Reading the interface between a minibinder and Macoilin

The target is Macoilin, with this sequence: MDMKVKEEQIRELELKVQELRKYKENEKDTEVLMSALSAMQDKTQHLENSLSAETRIKLDLFSALGDAKRQLEIAQGRKAGAHMGR

The starting binder is a 91-residue minibinder: SDDDVDPEELEEYRESMLAYGQRFIDLVRAAYAGFPVAVAAVDEIERGGWLDSLRRRLESAGSGEEATAIYVAARREFKRQLFDRVRRARQ

All structures and binding effects here are computed, so experiments might show something different.

Does Y13M reduce binding to the target? Yes, predicted binding falls below that of the reference, meaning the best design so far, which for now is the starting binder. Tyr13, in the binder's first helix, rests against the target's Lys58, Leu59 and Phe62. With methionine there, the binder cannot be placed reliably. A thin, flexible chain may be a poor substitute for a broad ring on this surface, and tyrosine stays.

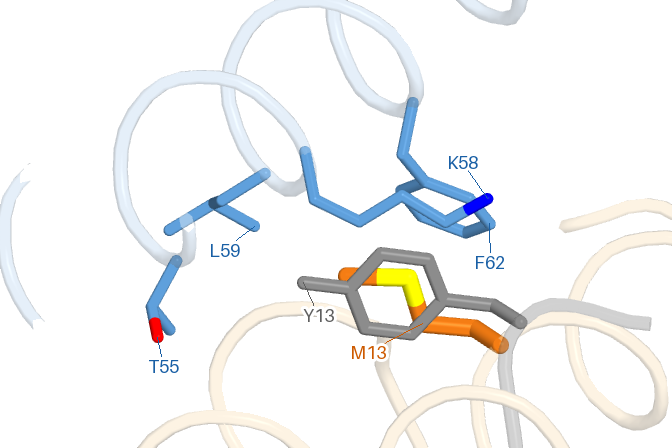
Y13M beside target residues Thr55, Lys58, Leu59 and Phe62, with the old side chain gray, the new one orange and the target's residues blue. In every panel, a dashed line is a polar contact in that particular model; the text counts only contacts that most of the models share.

Should you prioritize Y13E with R75H when choosing which binders to make? No, predicted binding drops sharply. Besides the Tyr13 ring, this step removes Arg75 from the binder's fourth helix, where it lies against target Leu51 and hydrogen bonds to target Ser52. No dependable complex emerges. Placing a carboxylate near hydrophobic residues is probably costly, and histidine lacks arginine's reach, but the two effects cannot be separated.

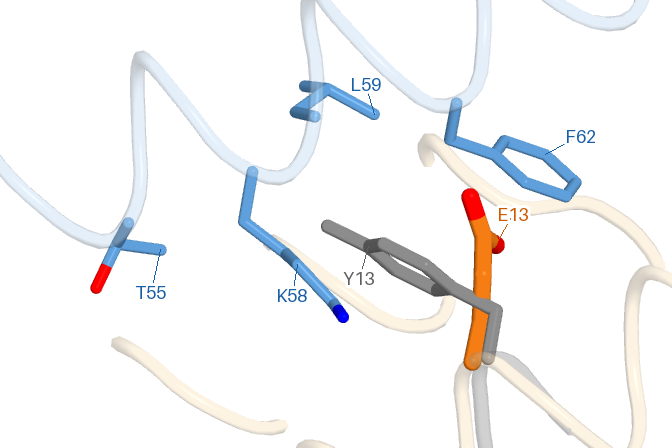
Y13E, with the variant laid onto the earlier design's pose, near target Thr55, Lys58, Leu59 and Phe62.

The E9D variant is a better binder than the reference: agree or disagree? Agree, it is predicted to bind better. Glu9, in the binder's first helix, both leans on target Lys69 and forms a salt bridge with it. Aspartate, one carbon shorter, keeps only the salt bridge. It may hold the charge in place with less flexibility, though the contacts alone don't explain the gain. E9D joins the reference.

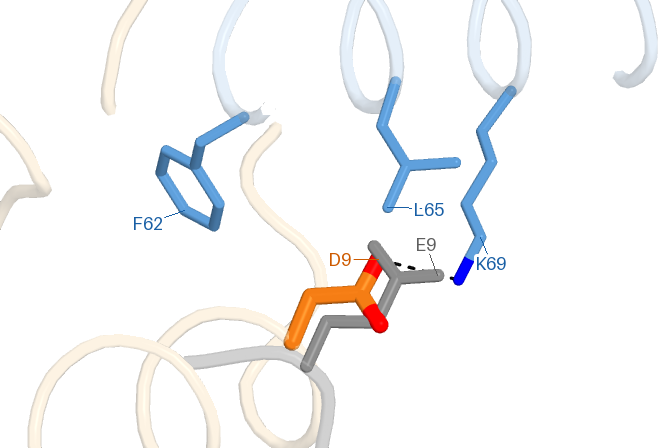
E9D with the target's Phe62, Leu65 and Lys69.

If a variant with Y20A and R90L were built, would it beat the reference? Most likely yes, according to the prediction, and both mutations carry forward. In the binder's first helix, Tyr20 lies against target Lys58, which alanine only grazes. Near the binder's C terminus, Arg90 contacts target Leu33, while leucine reaches both Leu33 and Leu37. Matching a hydrophobic patch with a hydrophobic side chain is a plausible benefit, but neither mutation is tested alone. Elsewhere, binder Tyr13 gains a hydrogen bond to the backbone of target Leu59, and binder Arg75 gains a salt bridge to target Glu48. Less favorably, binder Arg23 now sits near the like charge of target Lys58.

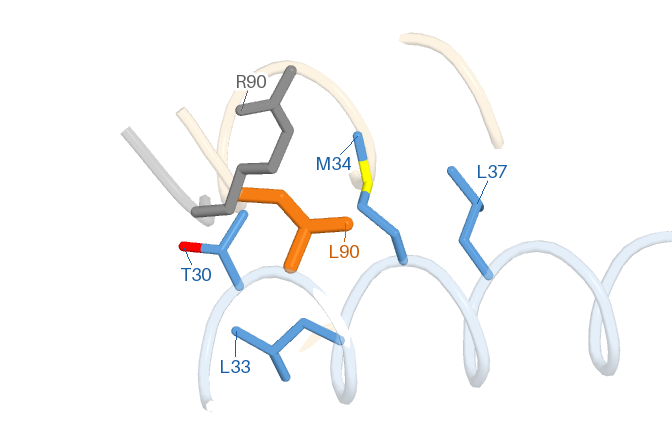
R90L among target residues Thr30, Leu33, Met34 and Leu37.

Imagine a binder that differs from the reference only by D9I. How would its affinity compare? Its predicted affinity is lower. Isoleucine touches the target's Phe62, Leu65 and Lys69, but cannot form aspartate's salt bridge with that lysine. Binder Leu10 also leaves target Phe62, and binder Tyr13 loses its hydrogen bond. Charge pairing seems to be worth more here than added hydrophobic contact, so Asp9 stays.

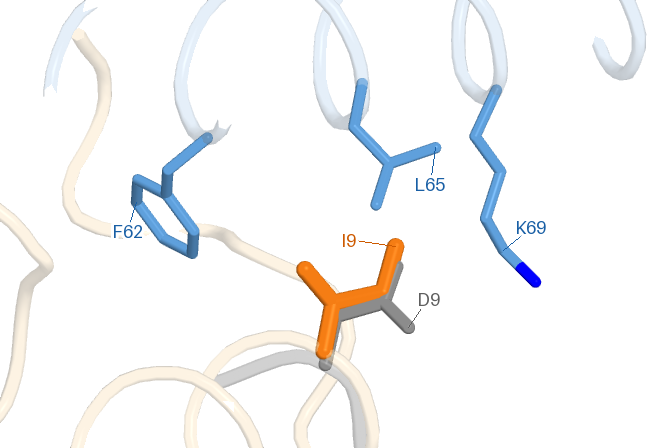
D9I next to target Phe62, Leu65 and Lys69.

Tighter or looser binding after Y32F and R75Q? Much looser, in the prediction. At position 32 in the binder's first helix, phenylalanine still meets target Met40 and Lys43, but loses tyrosine's hydrogen bonds to the target's Thr44 and Met40 backbone. Binder Arg75 pairs with target Glu48, lies along Leu51 and hydrogen bonds to Ser52 and Thr55, whereas glutamine merely rests against Glu48. Losing that arginine network could account for much of the drop, although this step doesn't isolate it. Neither mutation is kept.

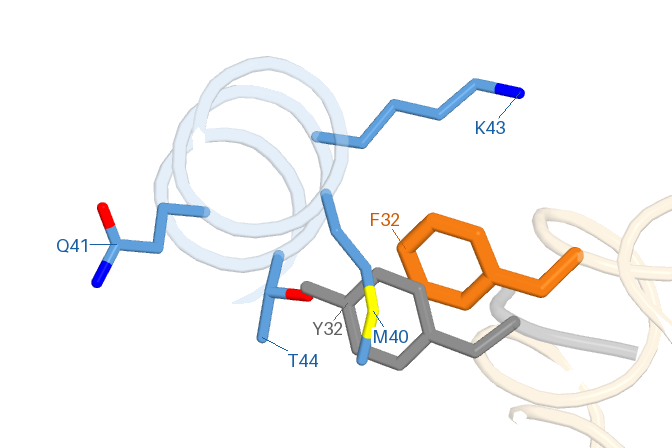
Y32F with target residues Met40, Gln41, Lys43 and Thr44.

Does V5M together with R75K reduce binding? Yes, the predicted loss is large. Methionine in the binder's N-terminal loop touches target Phe62, as Val5 does. Lysine at binder position 75 preserves the salt bridge to target Glu48 but gives up the target's Leu51, Ser52 and Thr55. This suggests that positive charge alone cannot replace arginine's flat, hydrogen-bonding tip. V5M may contribute too, since contacts around target Leu59 and Phe62 also shift.

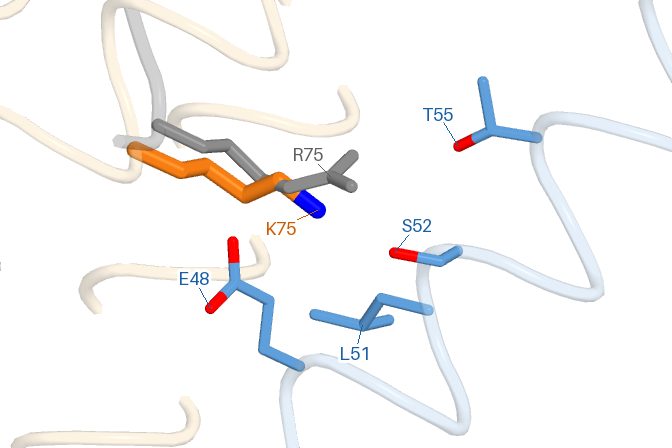
R75K beside the target's Glu48, Leu51, Ser52 and Thr55.

Should L27Q with G64F be a priority for making? No, its computed binding falls. Glutamine in the binder's first helix still meets target Leu47, but sets a polar amide against a hydrophobic partner. In the fourth helix, binder Gly64 hardly reaches the target, while phenylalanine presses against target Phe62 and Ser63. Meanwhile binder Leu10 loses target Phe62, and target Leu59 loses its contact with binder Thr68 and its hydrogen bond from binder Tyr13. Either the new polarity or crowding by the ring could be responsible.

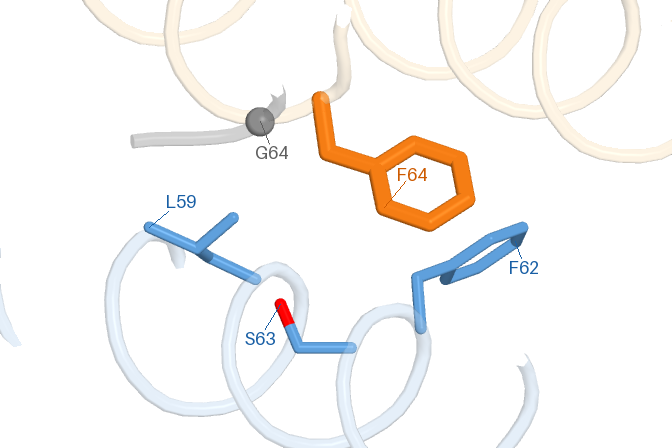
G64F near target Leu59, Phe62 and Ser63.

Combining F35L and R75Q makes a better binder than the reference: agree or disagree? Disagree, it is modelled to bind far worse. Phe35, in the loop after the binder's first helix, covers target Ala36 and Met40, while leucine only brushes Met40. Binder Gln75 again trades the arginine network for simple contact with target Glu48. Every variant lacking Arg75 has fared far worse, which points to that residue, although each also carries another mutation.

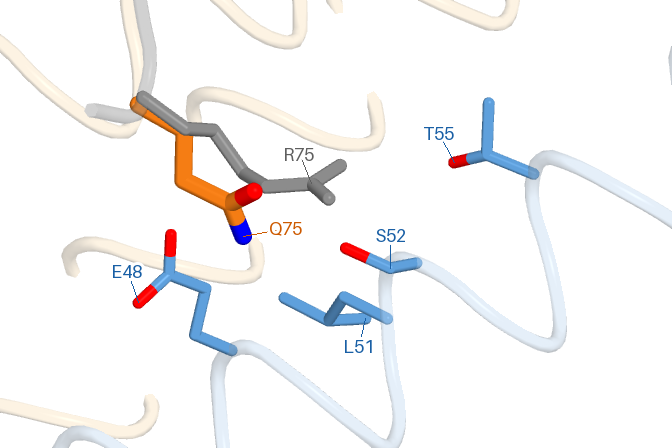
R75Q with target residues Glu48, Leu51, Ser52 and Thr55.

Assuming the D4Y variant were built, would it beat the reference? Probably not, as the two are predicted to be even. Asp4, in the binder's N-terminal loop, lies against target Arg70, and tyrosine instead hydrogen bonds to that arginine through its own backbone. Binder Tyr32 also loses its bond to the backbone of target Thr44. The side chain at position 4 seems to matter little, and aspartate stays.

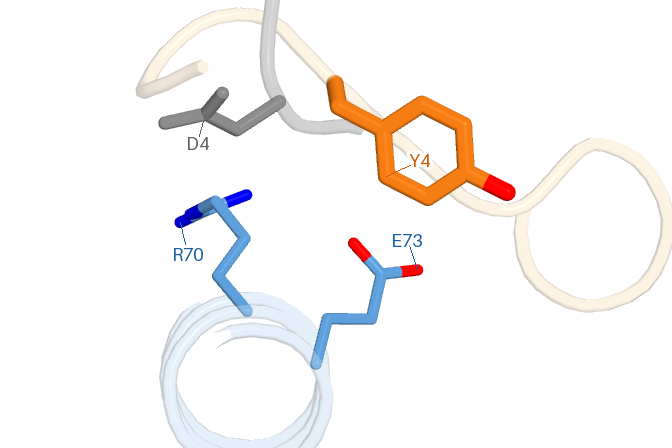
D4Y alongside the target's Arg70 and Glu73.

Picture the reference with only Y32L changed. How would its affinity compare? It is predicted to be higher, and this variant becomes the reference. Leucine gives up tyrosine's hydrogen bonds and nestles against target Met40, Lys43 and Thr44. Other contacts appear as well: binder Val28 with target Leu47, binder Phe35 with target Lys43, and binder Arg87 with target Leu37. The backbone of binder Ala31 loses its hydrogen bond to target Lys43, and binder Lys79 leaves target Thr44. A compact hydrophobic residue may let the helices settle together better. Tyrosine's hydrogen bonds look dispensable, which adds to the suspicion that R75Q drove the loss when paired with Y32F.

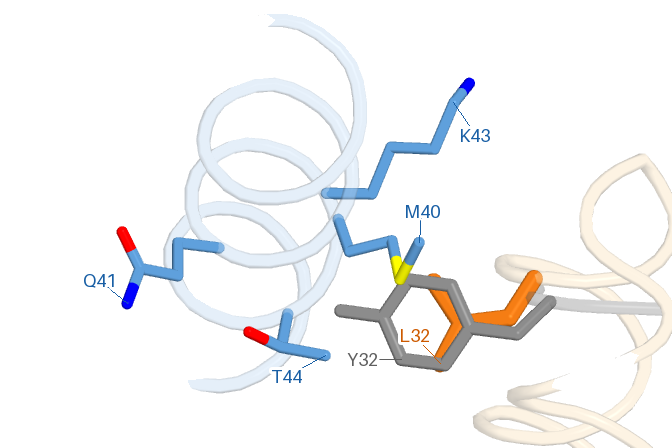
Y32L among target Met40, Gln41, Lys43 and Thr44.

Is binding tighter or looser after Y13I and L27D? It is predicted to be far looser. In the reference, binder Tyr13 spans target Lys58, Leu59 and Phe62, and binder Leu27 meets target Leu47. The variant has no trustworthy bound arrangement to inspect. Losing the ring and putting a charge beside a leucine could each hurt, so neither takes the blame alone.

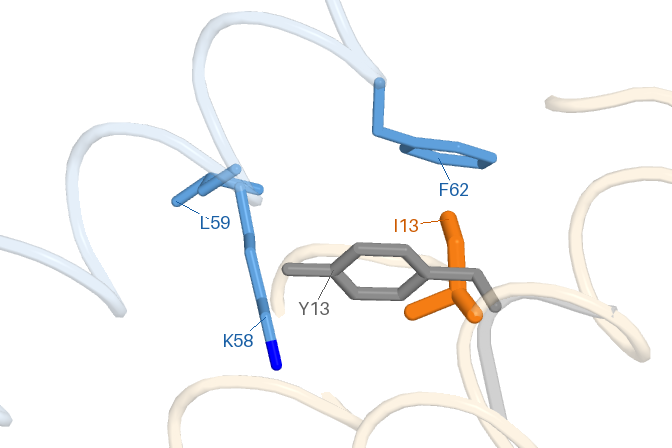
Y13I, with the variant laid onto the earlier design's pose, near target Lys58, Leu59 and Phe62.

Does A31W weaken binding? Yes, computed binding falls steeply. Ala31, in the binder's first helix, makes only glancing contact with target Lys43, and with tryptophan the complex can no longer be modelled with confidence. The likeliest reading is that the bulky ring doesn't fit between the helices. Light contact need not mean spare room.

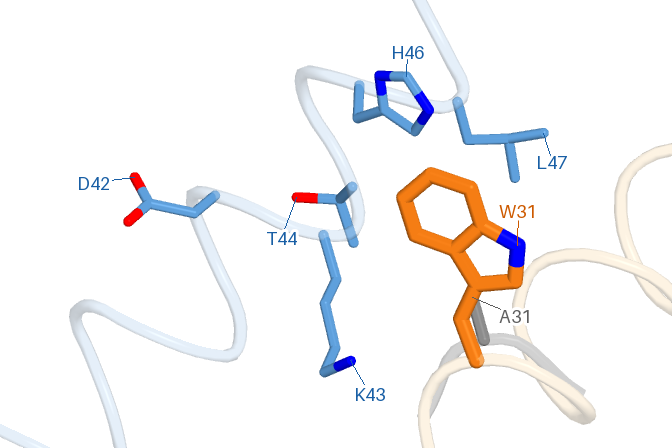
A31W, with the variant laid onto the earlier design's pose, near target Asp42, Lys43, Thr44, His46 and Leu47.

Should you favor E65I with F83W when picking binders to make? There is no particular reason to, since predicted binding is about unchanged. Both positions lie in the binder's fourth helix. Isoleucine touches target Leu59 just as glutamate does. Tryptophan keeps phenylalanine's contacts with target Met40, Gln41 and Thr44 and adds Leu37. However, binder Arg87 loses that same leucine and binder Leu32 loses target Lys43, so gains and losses may cancel. The reference stands.

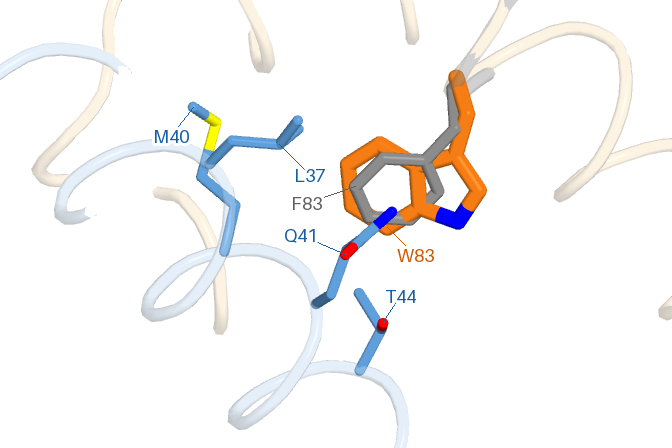
F83W with the target's Leu37, Met40, Gln41 and Thr44.

F35N improves on the reference: agree or disagree? Disagree, the two are predicted to bind about equally. Binder Phe35 contacts target Ala36, Met40 and Lys43, whereas asparagine just skims Met40. Binder Leu82 picks up contact with that methionine, perhaps compensating. The loop's ring appears less important than its contacts suggest, but the mutation is not adopted.

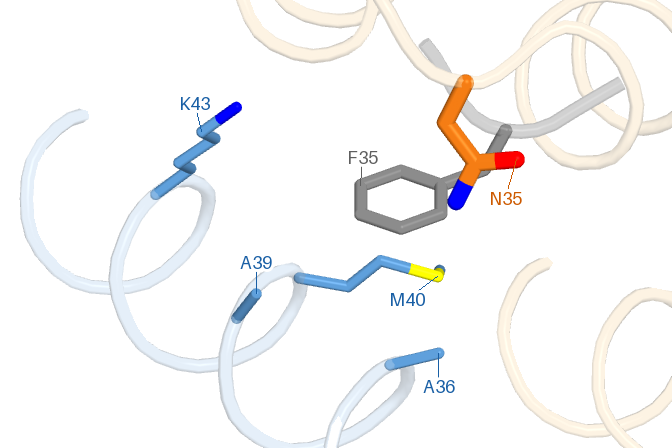
F35N beside target Ala36, Ala39, Met40 and Lys43.

Would a V37L variant, once built, outdo the reference? Probably not, since their expected binding is about level. Val37, in the binder's second helix, scarcely reaches target Met40, and leucine makes no consistent contact with the target. This position seems too peripheral for an extra carbon to count, and valine remains.

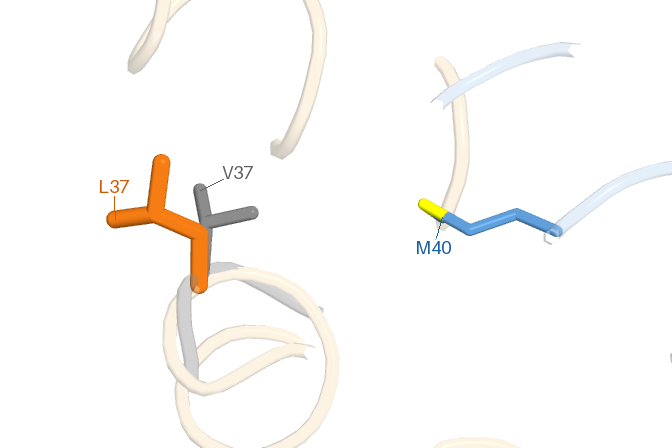
V37L near the target's Met40.

Suppose R87W is the only difference from the reference. How would affinity compare? Modelled affinity is roughly unchanged. Arg87, toward the end of the binder's fourth helix, leans on target Leu37, and tryptophan covers both Leu33 and Leu37. The extra contact brings no clear benefit, possibly because binder Leu90 already covers target Leu33. Arginine is retained.

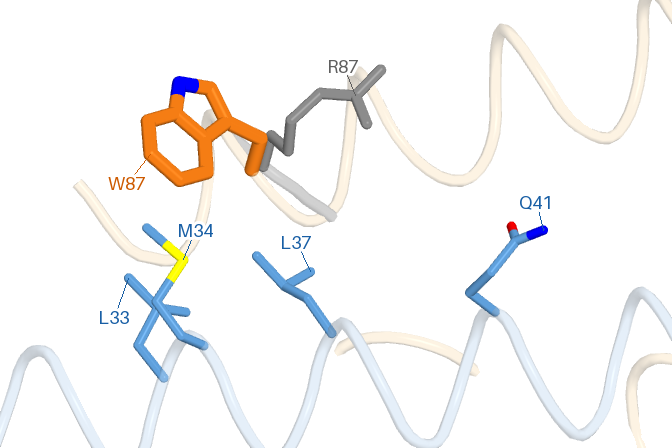
R87W with target residues Leu33, Met34, Leu37 and Gln41.

Tighter or looser after L27Y? Neither, really, as predicted binding holds and the reference stays. Tyrosine keeps leucine's contact with target Leu47 and extends to Leu51, while binder Arg23 loses its salt bridge to target Glu54. The position seems to accept a larger ring, with the lost charge pair perhaps offsetting the added contact.

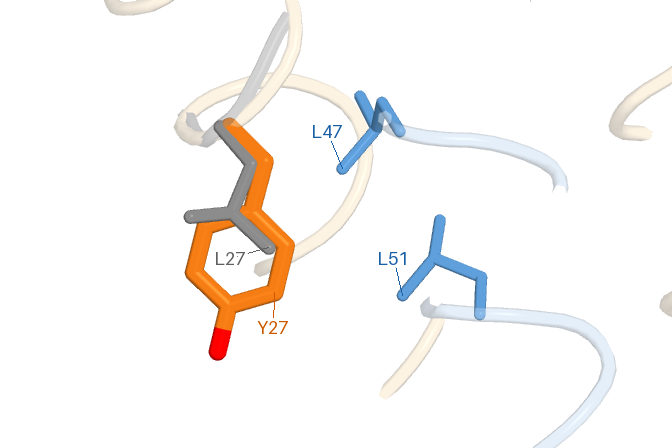
L27Y next to target Leu47 and Leu51.

The best design overall carries E9D, Y20A, Y32L and R90L. It is predicted to bind far better than the starting binder, through a confidently modelled interface.

Its sequence is: SDDDVDPEDLEEYRESMLAAGQRFIDLVRAALAGFPVAVAAVDEIERGGWLDSLRRRLESAGSGEEATAIYVAARREFKRQLFDRVRRALQ

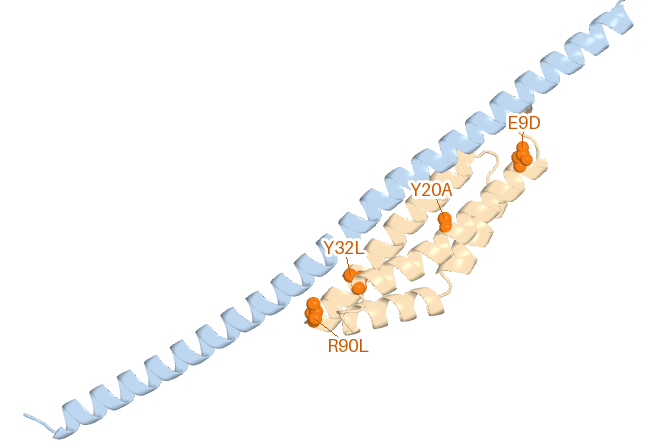
The whole final complex, with the target pale blue, the binder pale orange and the side chains that differ from the start as orange spheres.

The predictions favor a binder that lays hydrophobic side chains along Macoilin's helix and pairs with the charges beside them. On the binder's first helix, that means a short acid at 9 for target Lys69, tyrosine at 13 for target Lys58, Leu59 and Phe62, leucine or tyrosine at 27 for target Leu47, a small residue at 31, and leucine at 32 for target Met40, Lys43 and Thr44. On the fourth helix, they favor arginine at 75, reaching target Glu48, Leu51 and Thr55, and leucine at 90 against target Leu33. The evidence for both comes from paired mutations, with binder Leu90 favored in the company of Ala20.

The changes to avoid, by these predictions, are replacing binder Tyr13 or Arg75, swapping the acid at 9 for a hydrophobic residue, and adding bulk at 31. An amide or acid at 27 and a large ring at 64 are also suspect, though none is tested alone. The substitutions at binder positions 4, 37, 65, 83 and 87, along with asparagine at 35, make little difference, so touching more of this target does not by itself raise predicted affinity.